The target is a DUF3606 domain-containing protein from Ensifer, possibly a single domain of it: MQHEDTRQQYSKVVRGWNTRYDLEEFISAHRLTPLVARELFEKFGPYKIDLDRKVAELRAAGKSNLGH

The starting binder is an antibody Fv: VH: QVQLVQSGAEVKKPGSSVKVSCKASGGSISNFIVSWVRQAPGQGLEWMGWISRIYGGTNYAQKFQGRVIITADESSNTAYMELNSLKSEDTAVYYCAKEPSIIRDDGSPTQLYALGIWGQGTMVTVSS VL: DIVLTQTPLSLPVSLGDQASISCRSSQSFVGVFGNYYLHWYLQKPGQSPKLLIYKVSNRFSGVPDRFSGSGSGTDFTLKISRVEAEDLGVYFCSQNDYNLQYTFGAGTKLELK

In silico complex, binder last:
């Protein structure tokens, strides 16, 4: 049931120094509505590299309810 | 099972402050989003704010901004709500409440965004 | 500010009746994954509120299947297919907005005729 992706875990450690957002930082960094930020944070967070990538993907795809 | 147990009833004078406690058991408060909701006698529910240690910070209803302080103490596993400059209109039962989480069939957690676990309530009476 | 308007404010029933309660939101709030954050609670006299339905239509743990929720956009409904005595009390809808503020409706009192 759980997936353990060793490559993803090593990538987070190598890239980030476990650099993490908290929710307020994530909202501010991407000008998100708090609701959308919480949805993304819960599914893809807490690491900055993963969250930044996901926001960029959603914006490139034209999602309109992220905020500004 | 997570449980929330609140401090006892309080009688306060106008202009004073009250601090209500909400002690969690069955889970660490650092993993919770804790909301405070009040209910005046015979009235509906009024959300006051929440604190999250997971996401870092507090969120207050505009009506209470500047009068309410919500805090959490991880060492005692207790959340607190302090309401300042009390008026008779602040007479109410004050509840703490937690969002539950569930584990999906694929093993991932999800949050309900709803208030599924409630304390027993604390009556605060503000009178001269 | 969100306003949640519940109708009716009082709903007299006989046991075994079907009951329907409406909640209308002043604004629509849909998340990035299509969720509406509209929830239903029951408060019995002298008790804390209890969660019944979360995210429009999902029954919370231990809630009987005679309770169902539906709706989208700004219009939402709670239905009870066959009212039992333990269902009597005040029903509140609530919604999270884009700022994660909670709003409650004024409540609907389900009571015996």
């Amino acid at each position: 049931m759980q997936h353990e992706d060793t490559r993803q875990q090593y990538s987070k450690v190598v890239r980030g120094w476990n650099t993490r957002y908290d929710l307020e930082e994530f909202i501010s960094a991407h000008r998100l509505t708090p609701l959308v930020a919480r949805e993304l944070f819960e599914k893809f967070g807490p690491y900055k590299i993963d969250l930044d990538r996901k926001v960029a993907e959603l914006r490139a795809a034209g999602k309109s309810n992220l905020g500004h | 099972q997570v449980q929330l147990v609140q401090s006892g009833a309080e009688v306060k004078k106008p202009g004073s402050s009250v601090k209500v406690s909400c002690k969690a058991s069955g889970g660490s408060i650092s993993n919770f989003i804790v909301s405070w909701v009040r209910q005046a006698p015979g009235q509906g529910l009024e959300w006051m704010g929440w604190i999250s240690r997971i996401y870092g910070g507090t969120n207050y209803a505009q009506k209470f901004q500047g009068r309410v302080i919500i805090t959490a103490d991880e060492s005692s596993n207790t959340a607190y709500m302090e309401l300042n400059s009390l008026k008779s209109e602040d007479t109410a039962v004050y509840y703490c409440a937690k969002e539950p989480s569930i584990i999906r069939d694929d093993g991932s957690p999800t949050q309900l965004y709803a208030l599924g676990i409630w304390g027993q309530g604390t009556m605060v009476t503000v009178s001269s | 500010d969100i306003v949640l308007t519940q109708t009716p404010l009082s709903l007299p029933v006989s046991l075994g009746d079907q009951a329907s309660i409406s909640c209308r939101s002043s604004q629509s709030f849909v998340g990035v994954f299509g969720n509406y954050y509209l929830h239903w609670y029951l408060q019995k006299p002298g008790q804390s509120p209890k969660l019944l339905i979360y995210k429009v239509s999902n029954r919370f743990s231990g809630v009987p299947d005679r309770f169902s929720g539906s709706g989208s956009g700004t219009d939402f409904t709670l239905k009870i297919s066959r009212v039992e005595a333990e269902d009597l009390g005040v029903y509140f809808c609530s919604q999270n907005d884009y700022n994660l503020q909670y709003t409650f409706g004024a409540g609907t009192k389900l009571e015996l005729k």

The site is largely helical and centres on target L35, R38, E39 and E42, a hydrophobic side chain beside charges of both signs. Binder residues carry the prefix VH or VL, and unprefixed residues belong to the target. Numbering runs sequentially along each chain rather than by an antibody scheme. All structures and binding outcomes are computed predictions, untested by experiment.

Round 1 compares VL Y98→N with the starting design: predicted binding is about equivalent. In CDR-L3, asparagine gives up the tyrosine's packing against L35 but keeps the contact with T33 and the main-chain hydrogen bond to L35. The ring thus appears dispensable, though the substitution is not retained.

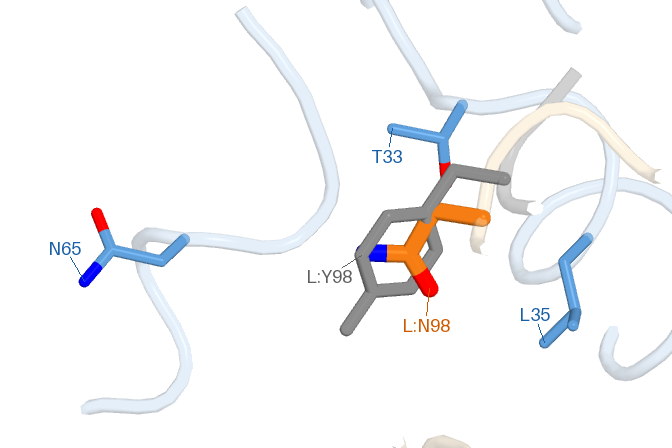
VL Y98→N beside T33, L35 and N65, with the old side chain gray, the new one orange and target residues blue. Dashes in these pictures mark polar contacts in a single prediction; the discussion ignores those that don't recur across predictions.

In round 2, according to the structural model, VH G56→D with VL Y37→T greatly decreases binding. The CDR-L1 tyrosine lies against L35 and E39 and hydrogen-bonds to E39, whereas the CDR-H2 glycine only grazes D22. Threonine is probably too short to replace the tyrosine, and aspartate may repel D22, but the variant cannot be placed reliably on the target.

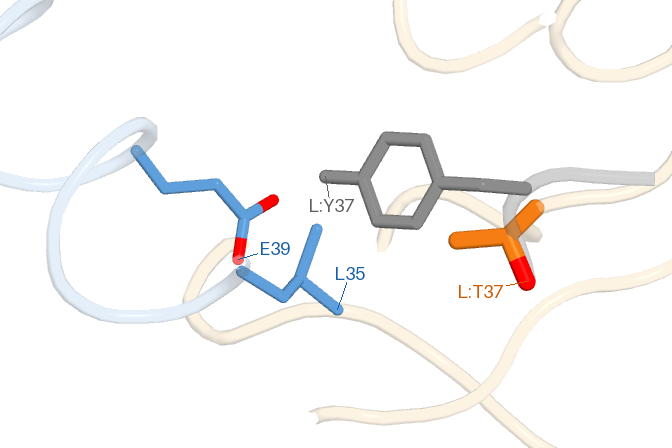
VL Y37→T, shown with target L35 and E39.

Introducing VH G107→N and VL Y37→Q in round 3 is expected to lower binding sharply. The CDR-H3 glycine has no stable target contact, and again no dependable binding geometry emerges. Glutamine can hydrogen-bond but lacks a flat ring to lay against L35. Loss of VL Y37 is the likely common cause in rounds 2 and 3, although neither isolates it.

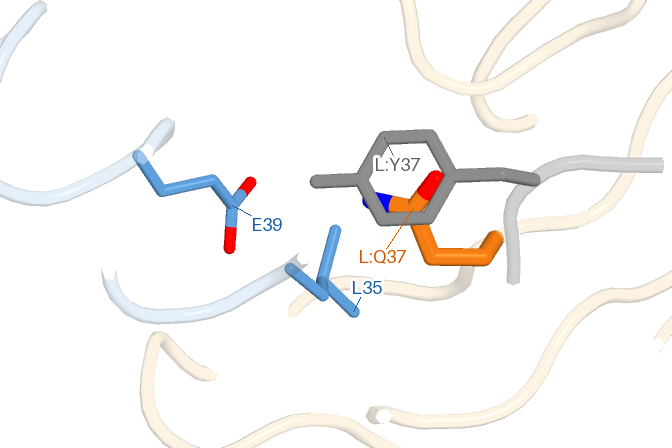
VL Y37→Q, shown with target L35 and E39.

Round 4, VH Y113→R with VL D97→E, is predicted to leave the binder far less able to bind. The CDR-H3 tyrosine rests on L35, R38 and E42 and hydrogen-bonds to E42, while the CDR-L3 aspartate scarcely reaches L35. Arginine would plausibly bring positive charge too near R38, but the new complex is too uncertain to confirm this.

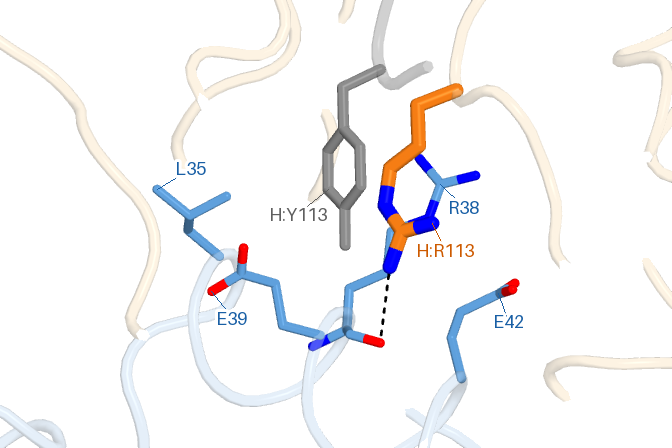
VH Y113→R among target L35, R38, E39 and E42.

Round 5 turns to VH E99→Y, which severely impairs modelled binding. The CDR-H3 glutamate forms a salt bridge with R38, and tyrosine finds no lasting contact in its place. The binder shifts, VH Y55 trades R38 and F41 for I27 and P34, and VH Y113 loses its hydrogen bond to E42. The charge pair appears to anchor the surrounding loops.

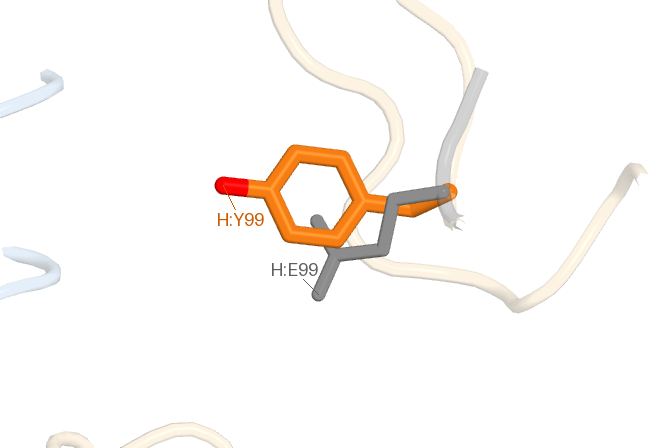
VH E99→Y, with the previous binder superimposed on the new pose.

In the round 6 variant, VH D105→G with VL N99→H, the predicted interaction is roughly preserved. Neither residue at VH 105 in CDR-H3 engages the target steadily. In CDR-L3, histidine packs against T33 where asparagine only brushes P34. Gains and losses elsewhere seem to balance, and the starting sequence remains the best design so far.

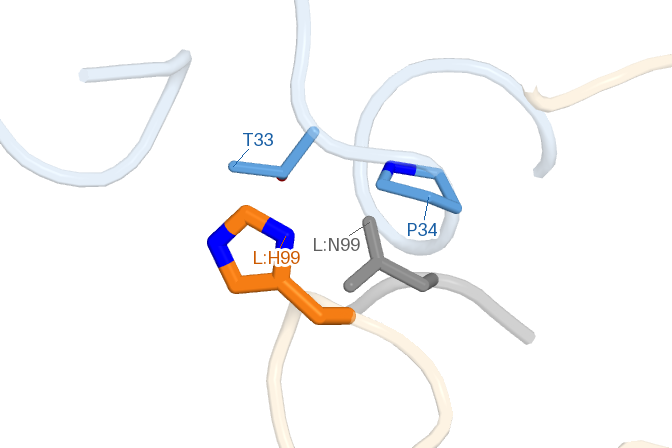
VL N99→H near target T33 and P34.

Round 7 sets VH G107→M with VH Y113→K against the best design so far: predicted binding is weaker. Methionine, like glycine, makes no steady contact. Lysine still touches L35 and R38 and forms a salt bridge with E42, but its charge sits close to that of R38. Together with round 4, this suggests that a neutral aromatic suits the space between these opposite charges better than a cation.

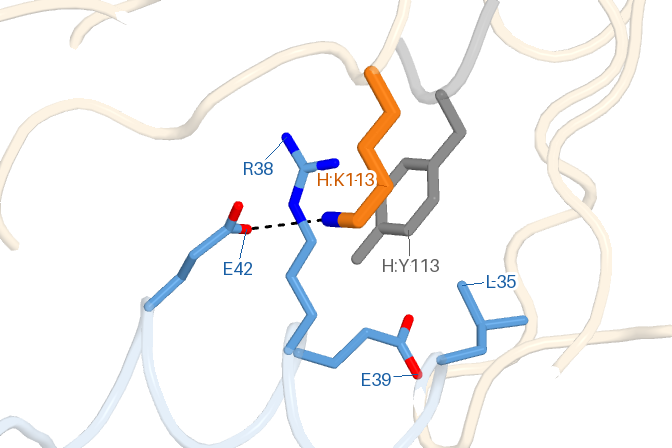
VH Y113→K among target L35, R38, E39 and E42.

In round 8, the model indicates that VH E99→Q decreases binding. Glutamine has nearly the shape of glutamate, yet the R38 salt bridge disappears with nothing to replace it, and the binder shifts again. This conservative change points to the negative charge itself as the important feature.

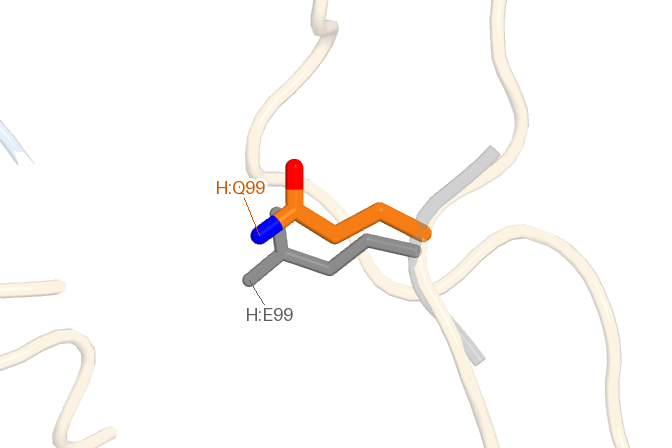
VH E99→Q, with the previous binder overlaid on the new pose.

Introducing VH Y55→K and VL V32→M in round 9 is expected to lower binding. The CDR-H2 tyrosine contacts L23, R38, F41 and E42, with hydrogen bonds to E42 and the L23 backbone; lysine merely skims E24. In CDR-L1, methionine extends to L58, N65 and L66 but loses valine's packing against E39 and backbone hydrogen bond with K63. The missing tyrosine may dominate, although the two effects are not separated.

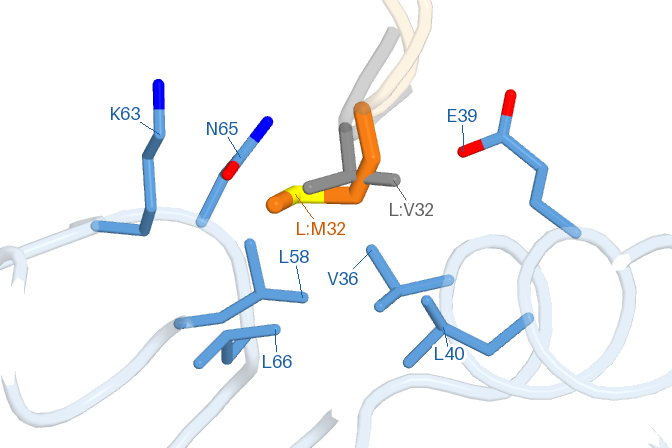
VL V32→M with target V36, E39, L40, L58, K63, N65 and L66.

Round 10, VL G31→I with VL Y98→H, is predicted to leave the binder less able to bind. Isoleucine loses the backbone hydrogen bond that the CDR-L1 glycine makes to N65, and elsewhere the hydrogen bond from VH Y113 to E42 breaks. Histidine keeps the same T33 and L35 contacts as the asparagine tolerated in round 1, so suspicion falls, without proof, on replacing the flexible glycine.

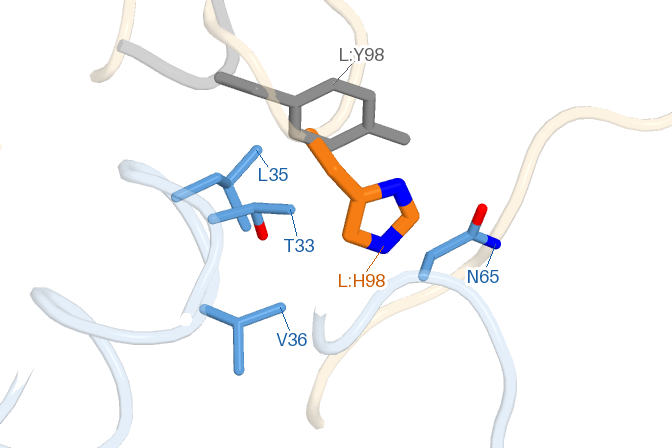
VL Y98→H beside target T33, L35, V36 and N65.

Round 11 concerns VH Q111→K, which hurts computed binding. This CDR-H3 side chain moves from E42 to R38, while VH Y113 stops packing against E42 and VH Y55 leaves F41. A lysine lying against an arginine is plausibly an electrostatic mismatch.

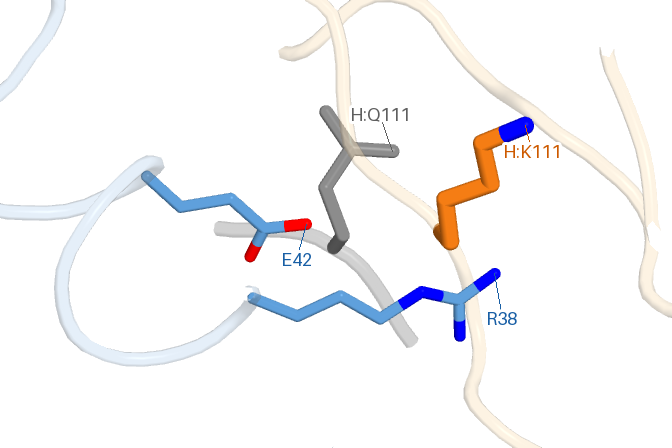
VH Q111→K, shown with target R38 and E42.

In the round 12 variant, VH T58→V with VL F33→P, the predicted interaction is greatly weakened. The CDR-H2 threonine has no persistent contact, whereas the CDR-L1 phenylalanine lies across E39 and K43. Proline removes that aromatic surface and may distort the loop, but without a trustworthy model of the complex this remains conjecture.

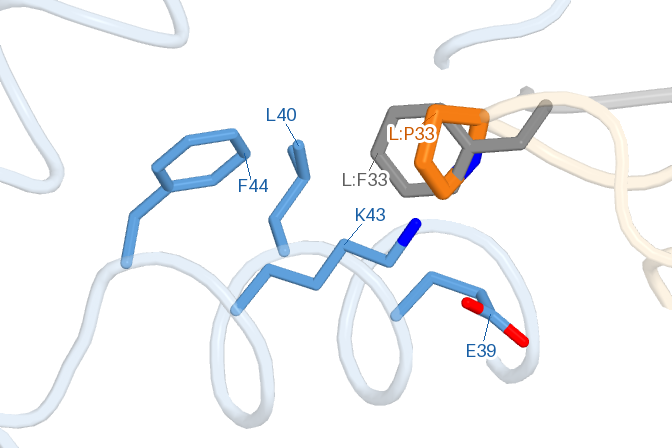
VL F33→P with target E39, L40, K43 and F44.

Round 13 compares VH P109→V with the best design so far: predicted binding is stronger. Neither residue contacts the target steadily, so direct contacts do not explain the gain. Removing proline may let CDR-H3 settle differently: VH Q111 now reaches R38, and in CDR-H2 VH I54 meets L23 and VH Y55 meets I27, although some packing against R38, F41 and E42 is lost. The substitution is carried forward.

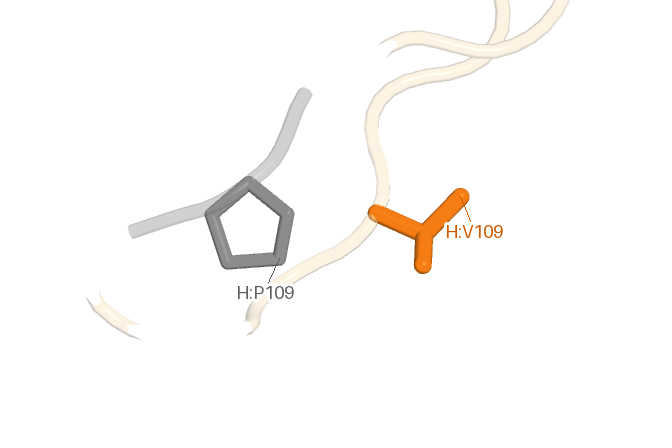
Close-up of the VH P109→V substitution.

In round 14, according to the model, adding VH Q111→F leaves binding essentially unaffected. Phenylalanine keeps glutamine's packing against R38 and E42 and gives up its hydrogen bond to R38, gaining contact with L23 and a backbone hydrogen bond to E42. The binder shifts, pairing VH R53 with E24 and drawing VH Y55 off L23. The exchange appears even and is not adopted.

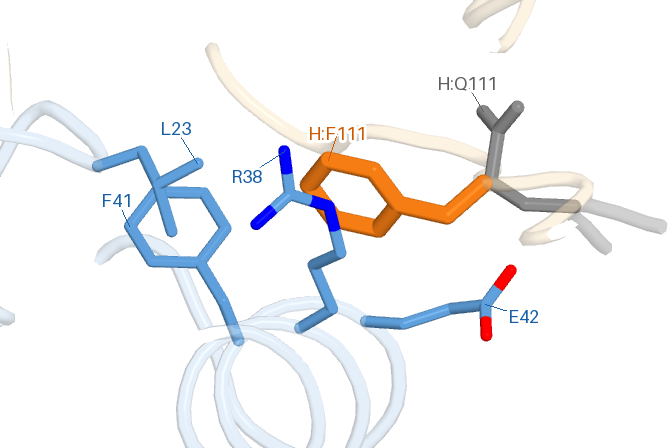
VH Q111→F among target L23, R38, F41 and E42.

Introducing VL L100→S in round 15 is expected to lower binding. Serine still touches P34 and L35 from CDR-L3, but a small polar group probably covers these nonpolar residues less well than leucine. Nearby, VL Y98 also loses its packing against L35. The leucine stays.

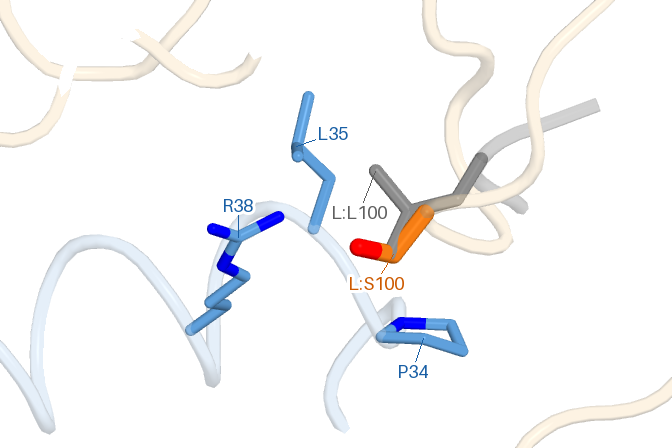
VL L100→S near target P34, L35 and R38.

Round 16, VH N31→K with VH Q111→F, is predicted to leave the binder better able to bind. In CDR-H1, lysine forms a salt bridge with E24 where asparagine has no steady partner. Phenylalanine contacts L23 and F41 as well as R38 and E42, and the binder shifts to bring VH I33 onto P34 and VH I54 onto E24 and I27. Since phenylalanine alone is neutral in round 14, the lysine appears to make the difference, though it may need the phenylalanine to do so. Both are kept.

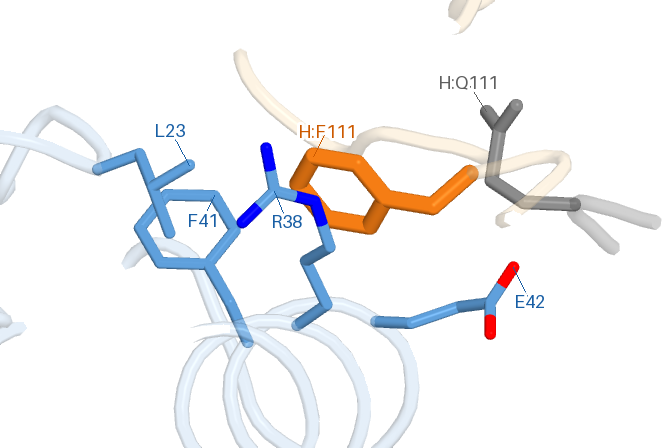
VH Q111→F in round 16, with target L23, R38, F41 and E42.

The best design overall combines VH N31→K, VH P109→V and VH Q111→F. It is predicted to bind far better than the start, with moderate confidence in the modelled interface. Its sequence is: VH: QVQLVQSGAEVKKPGSSVKVSCKASGGSISKFIVSWVRQAPGQGLEWMGWISRIYGGTNYAQKFQGRVIITADESSNTAYMELNSLKSEDTAVYYCAKEPSIIRDDGSVTFLYALGIWGQGTMVTVSS VL: DIVLTQTPLSLPVSLGDQASISCRSSQSFVGVFGNYYLHWYLQKPGQSPKLLIYKVSNRFSGVPDRFSGSGSGTDFTLKISRVEAEDLGVYFCSQNDYNLQYTFGAGTKLELK

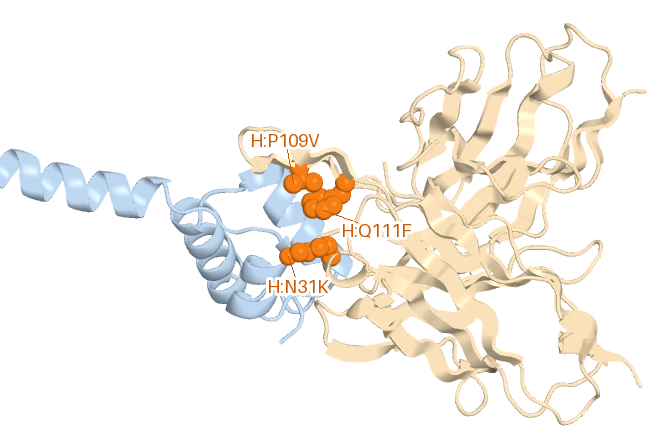
The final complex, with the target pale blue, the binder pale orange and side chains that differ from the start as orange spheres.

The predictions favor a binder that meets this target's charges with opposite ones and covers its helical surface with aromatic rings. An acid at VH 99, paired with R38, is the most directly supported requirement, and a lysine at VH 31 adds a partner for E24. Tyrosines at VH 113 and VL 37 cover L35 while hydrogen-bonding to E42 and E39, respectively; VH Y55 covers I27 and P34, and VL F33 spans E39, L40, K43 and F44. The evidence for these rings comes from paired substitutions. Nonpolar side chains are favored at VL 100, against P34, and at VH 109, where valine ends up against F41, while phenylalanine suits VH 111 when accompanied by VH K31.

The same predictions argue against neutralizing VH E99, placing cations near R38 at VH 111 or VH 113, making VL 100 small and polar, and probably against crowding VL 31 or putting proline at VL 33. VL 98, which hydrogen-bonds through its backbone, appears more tolerant, as do VL 99 and VH 105.